# Shaping a minibinder against a Marinomonas HMA domain-containing protein

The target is an HMA domain-containing protein from Marinomonas, and the sequence used may be just one domain of it.

Target: MDRSAFTNKLSHKFSGVTVENASLVEDALRAYQGVQFVQVKLQKSLIRLNYDVQLTNLDELMDLLAEFDVTKYQRSLWWKWRWRFAKQIEQNIKANAAHVPHCCGKAPSSARRR

Starting binder, 71 residues in three helices: HEFEELQEELFELLDQLIELAEQQGSLNPNAMEMFQEMREYIRRIKSIREAREFMSFLRFQIRQLRAAQQQ

This is the structural model for those sequences.
Amino acid sequence: MDRSAFTNKLSHKFSGVTVENASLVEDALRAYQGVQFVQVKLQKSLIRLNYDVQLTNLDELMDLLAEFDVTKYQRSLWWKWRWRFAKQIEQNIKANAAHVPHCCGKAPSSARRR
Amino acid sequence: HEFEELQEELFELLDQLIELAEQQGSLNPNAMEMFQEMREYIRRIKSIREAREFMSFLRFQIRQLRAAQQQ
């Protein structure tokens, strides 16, 4: 099973990331279960995240960020819509993961799917 | 003429996005409200640059929704 198939990628603007907390934020996210990649772009107030939807989700990661007073930017319509799509994509990947039993021992073809 | 053509393409892209959301069972009342907001936004776009930027935004979202469905 390829772990990238369950990876969701987020790039979103956040309020509250400062020169004082950027390293702590990166370290906390990198240590969190299921987080595969973190990049804080302080100049643009962006956080880039790759994470495994089977191990964590955006709500949990946002709760973690809230401990640093870091919150998602939603002051413009585009950023609000962008977040809604990120949540939907997470749910779609999660739904696909639930339907993939890794059962390679079965007949290669028409067993019904078996 | 060019702006009007871009605006028509924007409405077509939005319709594709709505159709995808419907096919995936994601067209709940909150999603419908968001899509209505997007439709009103397209009507208010005032420049070719903004129209092209929003076109890229919609195309990106369409690709992401299709990719997530097809994994």
């Amino acid at each position: 099973m390829d772990r990238s198939a369950f990876t969701n990628k987020l790039s979103h603007k956040f309020s509250g990331v400062t020169v004082e907390n950027a390293s702590l934020v990166e370290d906390a996210l990198r240590a969190y279960q299921g987080v595969q990649f973190v990049q804080v772009k302080l100049q643009k107030s962006l956080i880039r995240l790759n994470y495994d939807v089977q191990l964590t989700n955006l709500d949990e990661l946002m709760d973690l960020l809230a401990e640093f007073d870091v919150t998602k930017y939603q002051r413009s319509l585009w950023w609000k819509w962008r977040w809604r799509f990120a949540k939907q994509i997470e749910q779609n990947i999660k739904a696909n993961a639930a339907h993939v039993p890794h059962c390679c021992g079965k007949a290669p073809s028409s067993a019904r799917r078996r | 003429h060019e702006f009007e053509e871009l605006q028509e393409e924007l409405f077509e892209l939005l319709d594709q996005l709505i159709e995808l959301a419907e096919q995936q069972g994601s067209l709940n009342p909150n999603a419908m409200e968001m899509f209505q907001e997007m439709r009103e936004y397209i009507r208010r776009i005032k420049s070719i640059r903004e129209a092209r930027e929003f076109m890229s935004f919609l195309r990106f979202q369409i690709r992401q929704l299709r990719a997530a469905q097809q994994q």

The site is a largely hydrophobic helical surface. Binder helices 2 and 3 cover target W78, W81 and F85, with further contacts to target R84, Q88 and I89. Below, residues belong to the binder unless labelled as the target's.

Each variant is built from, and compared with, the parent sequence, meaning the best design so far. All structures and changes in binding are computed predictions, unconfirmed by measurement.

## 1. A31R and A68E

A31, in helix 2, has no steady target contact, while A68, in helix 3, grazes target I89. Together, A31R and A68E are predicted to be severely damaging. No reliable pose emerges. A charge beside the target's isoleucine may be unfavorable, but either replacement could be responsible.

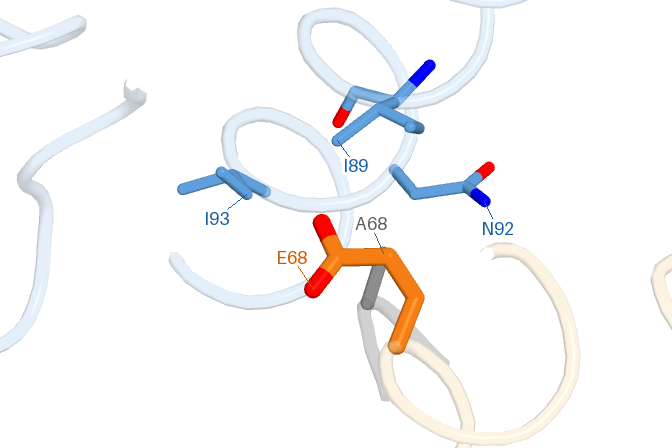
A68E with target I89, N92 and I93; close-ups show the old side chain in gray, the new in orange and target residues in blue. Only one of the repeated predictions is pictured each time, with dashes for its possible hydrogen bonds; the text goes by what most predictions agree on, which may be fewer bonds.

## 2. E53I

E53, in helix 3, rests against target W78. The replacement E53I is predicted to be tolerated, leaving the parent sequence in place. Isoleucine touches the same ring, and L65 gains contacts with target F85 and Q88. The glutamate's charge appears dispensable.

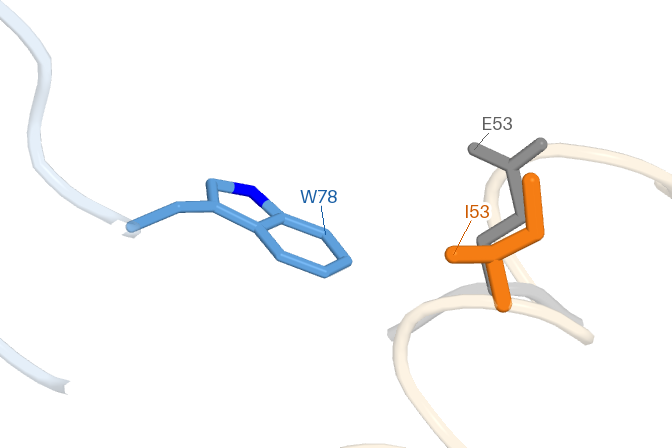
E53I with target W78.

## 3. M34R and Y41G

In helix 2, M34 lies against target W81, R84 and F85, and Y41 contacts both target tryptophans, hydrogen-bonding to W78. M34R with Y41G is expected to reduce affinity sharply. The binder has no dependable placement. Arginine brings charge into an aromatic patch and glycine removes a ring, so both could contribute.

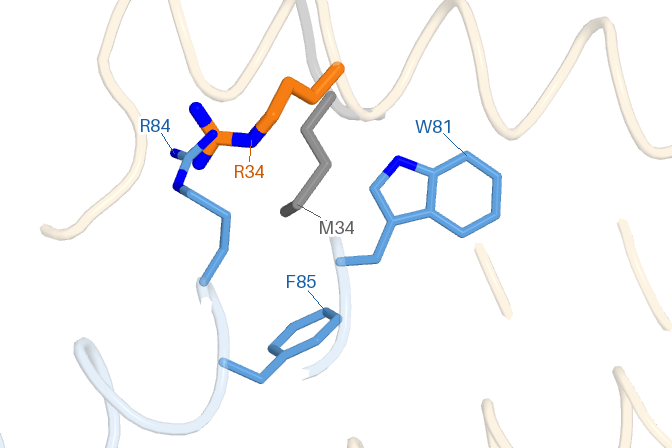
M34R with target W81, R84 and F85, the variant laid onto the earlier design's pose.

## 4. A31V

A31V enlarges an alanine that makes no lasting contact with the target. Affinity is expected to stay about the same, and the replacement is not kept. Valine reaches target Q88, apparently too small a gain to matter.

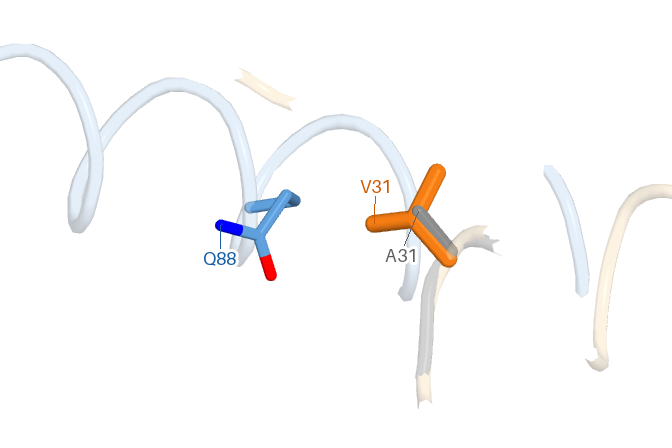
A31V with target Q88, the old binder laid onto the new pose.

## 5. F57G and A68G

F57, in helix 3, sits against target W78 and W81; A68 only brushes target I89. The combination of F57G and A68G is predicted to be damaging. Its pose is uncertain. Losing the aromatic ring is a plausible cause, although both glycines could also destabilize the helix.

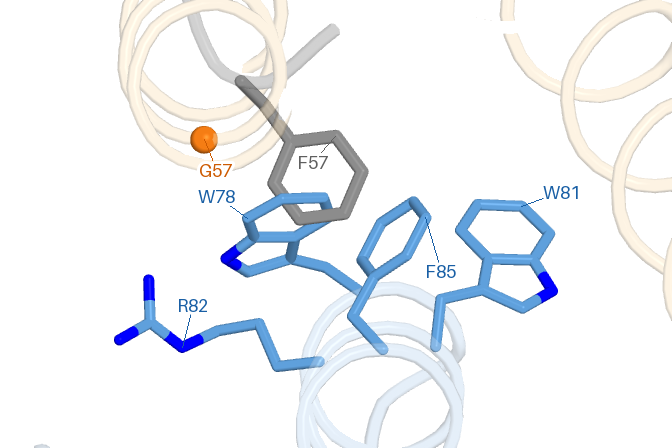
F57G with target W78, W81, R82 and F85.

## 6. M34Y and Q71I

M34Y replaces the methionine spanning target W81, R84 and F85, and Q71I changes the terminal residue, which skims target A5 and I93. A large reduction in affinity is expected. No trustworthy pose is found. Position 34 may need methionine's flexible, nonpolar chain, though neither replacement there is tested alone.

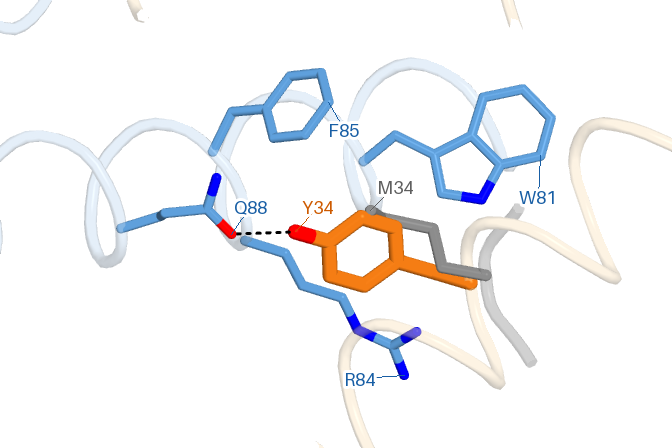
M34Y with target W81, R84, F85 and Q88.

## 7. F54H and Q61D

In helix 3, F54 contacts target W78 and W81, and Q61 contacts target F85. F54H with Q61D is predicted to be tolerated, and the parent sequence stays.

The pose shifts: H54 touches only target W78, and D61 forms a salt bridge with target R82. E37 loses target W81 and M38 loses target F85, while F35, M38 and F57 gain contacts with target W81, W78 and L46, respectively. Gains and losses may roughly cancel.

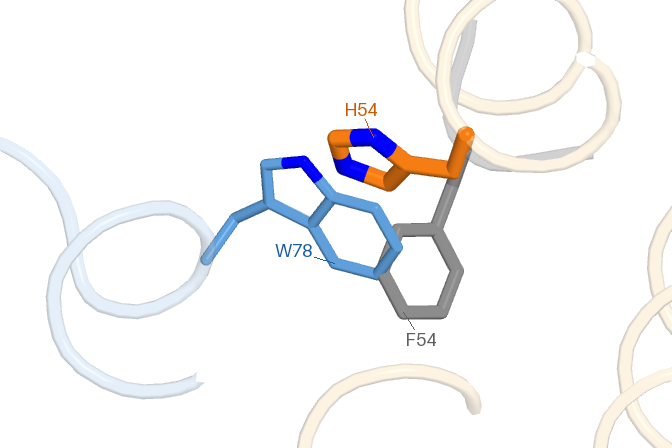
F54H with target W78, the old binder laid onto the new pose.

## 8. Y41W and Q70T

Y41 hydrogen-bonds to target W78 and leans on both tryptophans, whereas Q70, late in helix 3, has no stable contact. Y41W and Q70T together are expected to reduce affinity. The pose is unreliable. Tryptophan lacks tyrosine's hydroxyl and may be too bulky here, but an effect of Q70T cannot be excluded.

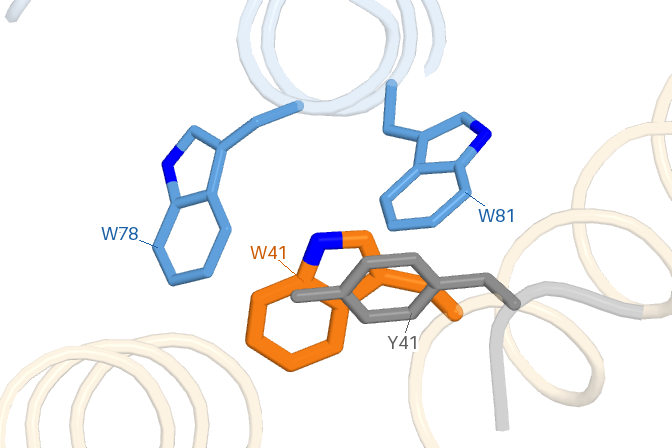
Y41W with target W78 and W81.

## 9. L65F and A68V

L65, in helix 3, rests on target I89, which A68 only just reaches. Introducing L65F and A68V is predicted to be advantageous, and this variant becomes the parent sequence.

F65 covers target F85, Q88 and I89, V68 meets target I89, N92 and I93, and Q71 settles against target A5. The larger nonpolar side chains probably bury more of the target helix, although their separate contributions are unknown.

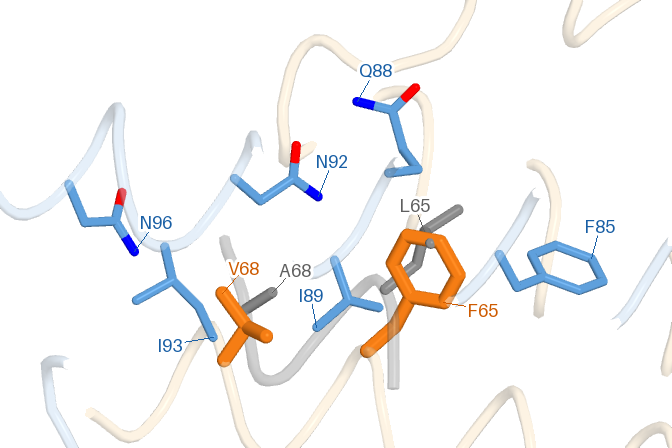
L65F and A68V with target F85, Q88, I89, N92, I93 and N96.

## 10. Q61Y

Q61Y puts an aromatic ring where glutamine touches target F85. This replacement is expected to enhance affinity greatly and joins the parent sequence.

Y61 lies against target R82, F85 and I89, while F60 loses its contact with target R82 and V68 its contact with target I89. A broad ring likely fills this space better than glutamine or the aspartate tried earlier.

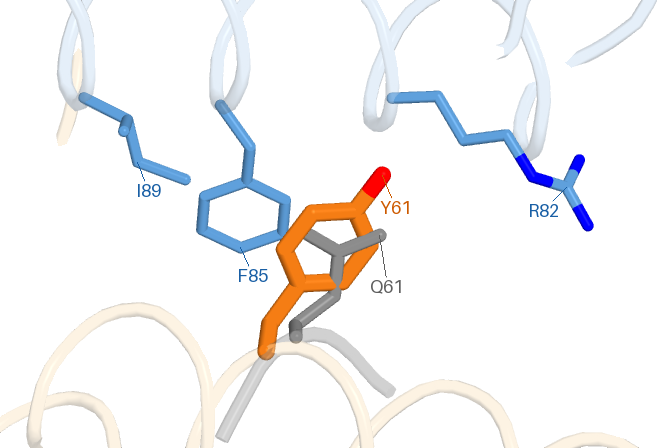
Q61Y with target R82, F85 and I89.

## 11. M32R

M32, in helix 2, makes no consistent target contact. M32R is predicted to be tolerated but is not carried forward. Arginine finds no steady partner either, suggesting that the position lies outside the interface.

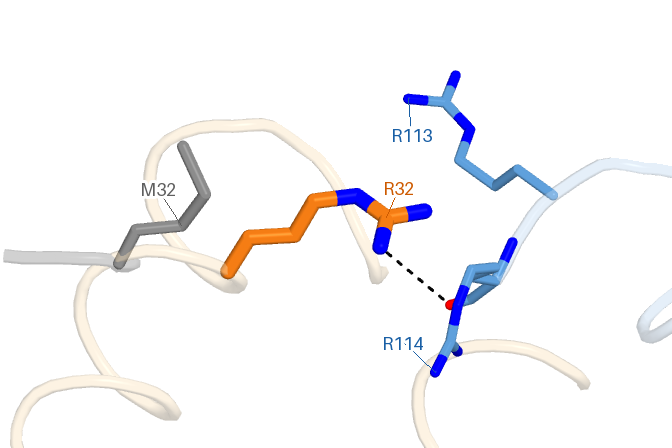
M32R with target R113 and R114.

## 12. E37Q

In the parent sequence, E37 of helix 2 rests on and hydrogen-bonds to target W81, and forms a salt bridge with target R84. With E37Q, little change in affinity is expected, so glutamate stays. Glutamine keeps both interactions with the tryptophan but loses the salt bridge, which therefore seems to add little.

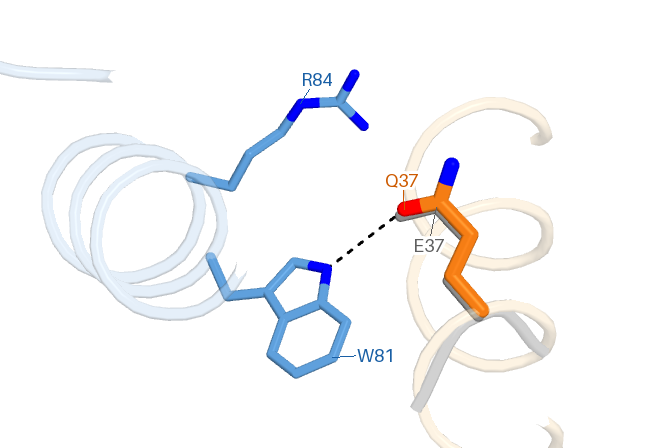
E37Q with target W81 and R84.

## 13. A31M and Q64R

A31 still lacks a steady contact, and Q64, in helix 3, touches target I89. A31M with Q64R is predicted to be advantageous, and both enter the parent sequence.

M31 reaches target F85 and Q88. R64 stays against target I89 and hydrogen-bonds to target N8 and the backbone of target K9, on a neighboring strand. N28 and the backbone of N30 also gain hydrogen bonds, to target Q88 and R84 respectively. Longer side chains plausibly widen the interface, but the benefit cannot be assigned to either one.

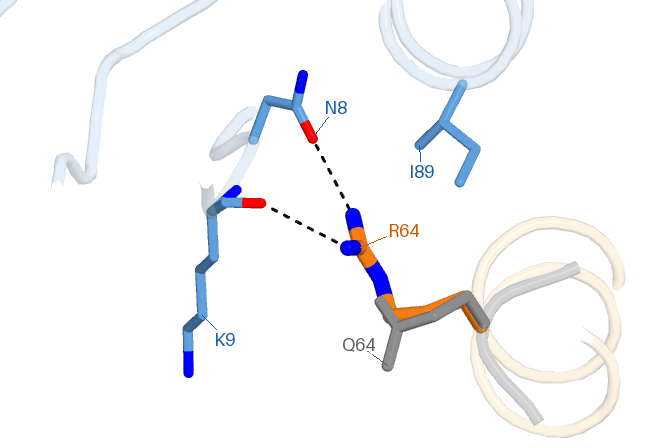
Q64R with target N8, K9 and I89.

## 14. E53R

E53R reverses the charge of the glutamate lying against target W78. It is predicted to be tolerated, and the parent sequence is unchanged. Arginine hardly reaches the ring. With acidic, nonpolar and basic residues all faring alike, this position probably contributes little.

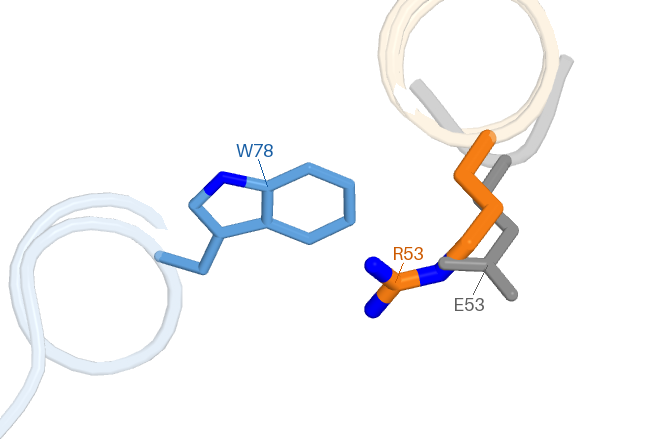
E53R with target W78.

## 15. E37M and F65T

E37 touches and hydrogen-bonds to target W81, while F65 now covers target F85 and I89. Making E37M and F65T is expected to reduce affinity.

M37 keeps the contact without the hydrogen bond, and T65 has no steady partner. S26 also loses a hydrogen bond to target Q88, and Q71 leaves target A5. Lost bulk at 65 and lost polarity at 37 are both credible causes.

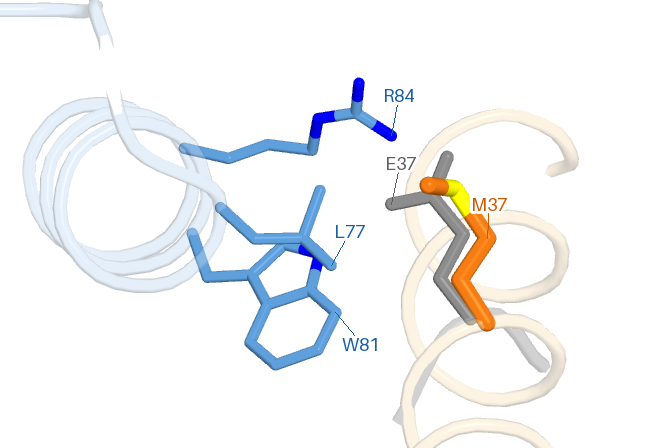
E37M with target L77, W81 and R84.

## 16. F54A and Q71N

F54 lies against target W78 and W81, and Q71 against target A5. The pair F54A and Q71N is predicted to be damaging.

A54 retains only target W78, and N71 just grazes target N96. Y41 loses its hydrogen bond to target W78, and E53 its contact there. Since histidine at 54 is tolerated in a shifted pose, a ring may help organize this patch, though Q71N could share the blame.

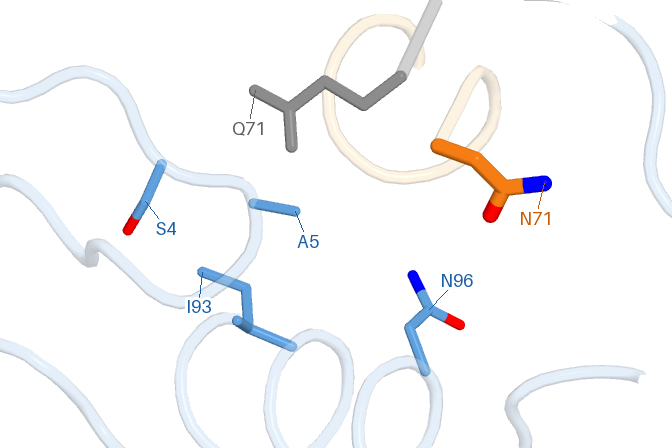
Q71N with target S4, A5, I93 and N96.

## What this target wants from a binder

The best design is variant 13, carrying A31M, Q61Y, Q64R, L65F and A68V. It has a confidently modelled interface and is expected to bind much more strongly than the starting binder.

Its sequence: HEFEELQEELFELLDQLIELAEQQGSLNPNMMEMFQEMREYIRRIKSIREAREFMSFLRFYIRRFRAVQQQ

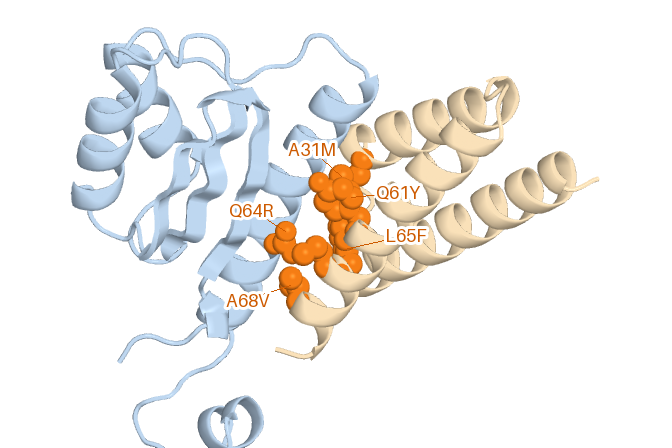
The whole final complex, with the target pale blue, the binder pale orange and side chains that differ from the start as orange spheres.

The predictions favor broad aromatic and nonpolar coverage of the target helix. Y41, F54 and F57 supply rings around target W78 and W81, while flexible M34 and M38 span target W81 and F85. Tyrosine at 61, against target R82, F85 and I89, gives the clearest single gain. Phenylalanine at 65 with valine at 68, and methionine at 31 with arginine at 64, are favored as pairs.

At the edges, the models suit hydrogen-bonding side chains: glutamate or glutamine at 37 for target W81, and long R64 for the target strand. Positions 32 and 53 appear permissive.

The predictions argue against shrinking positions 54, 57 or 65, exchanging M34 or Y41, and placing glutamate or glycine at 68, though each of these cautions rests on paired replacements.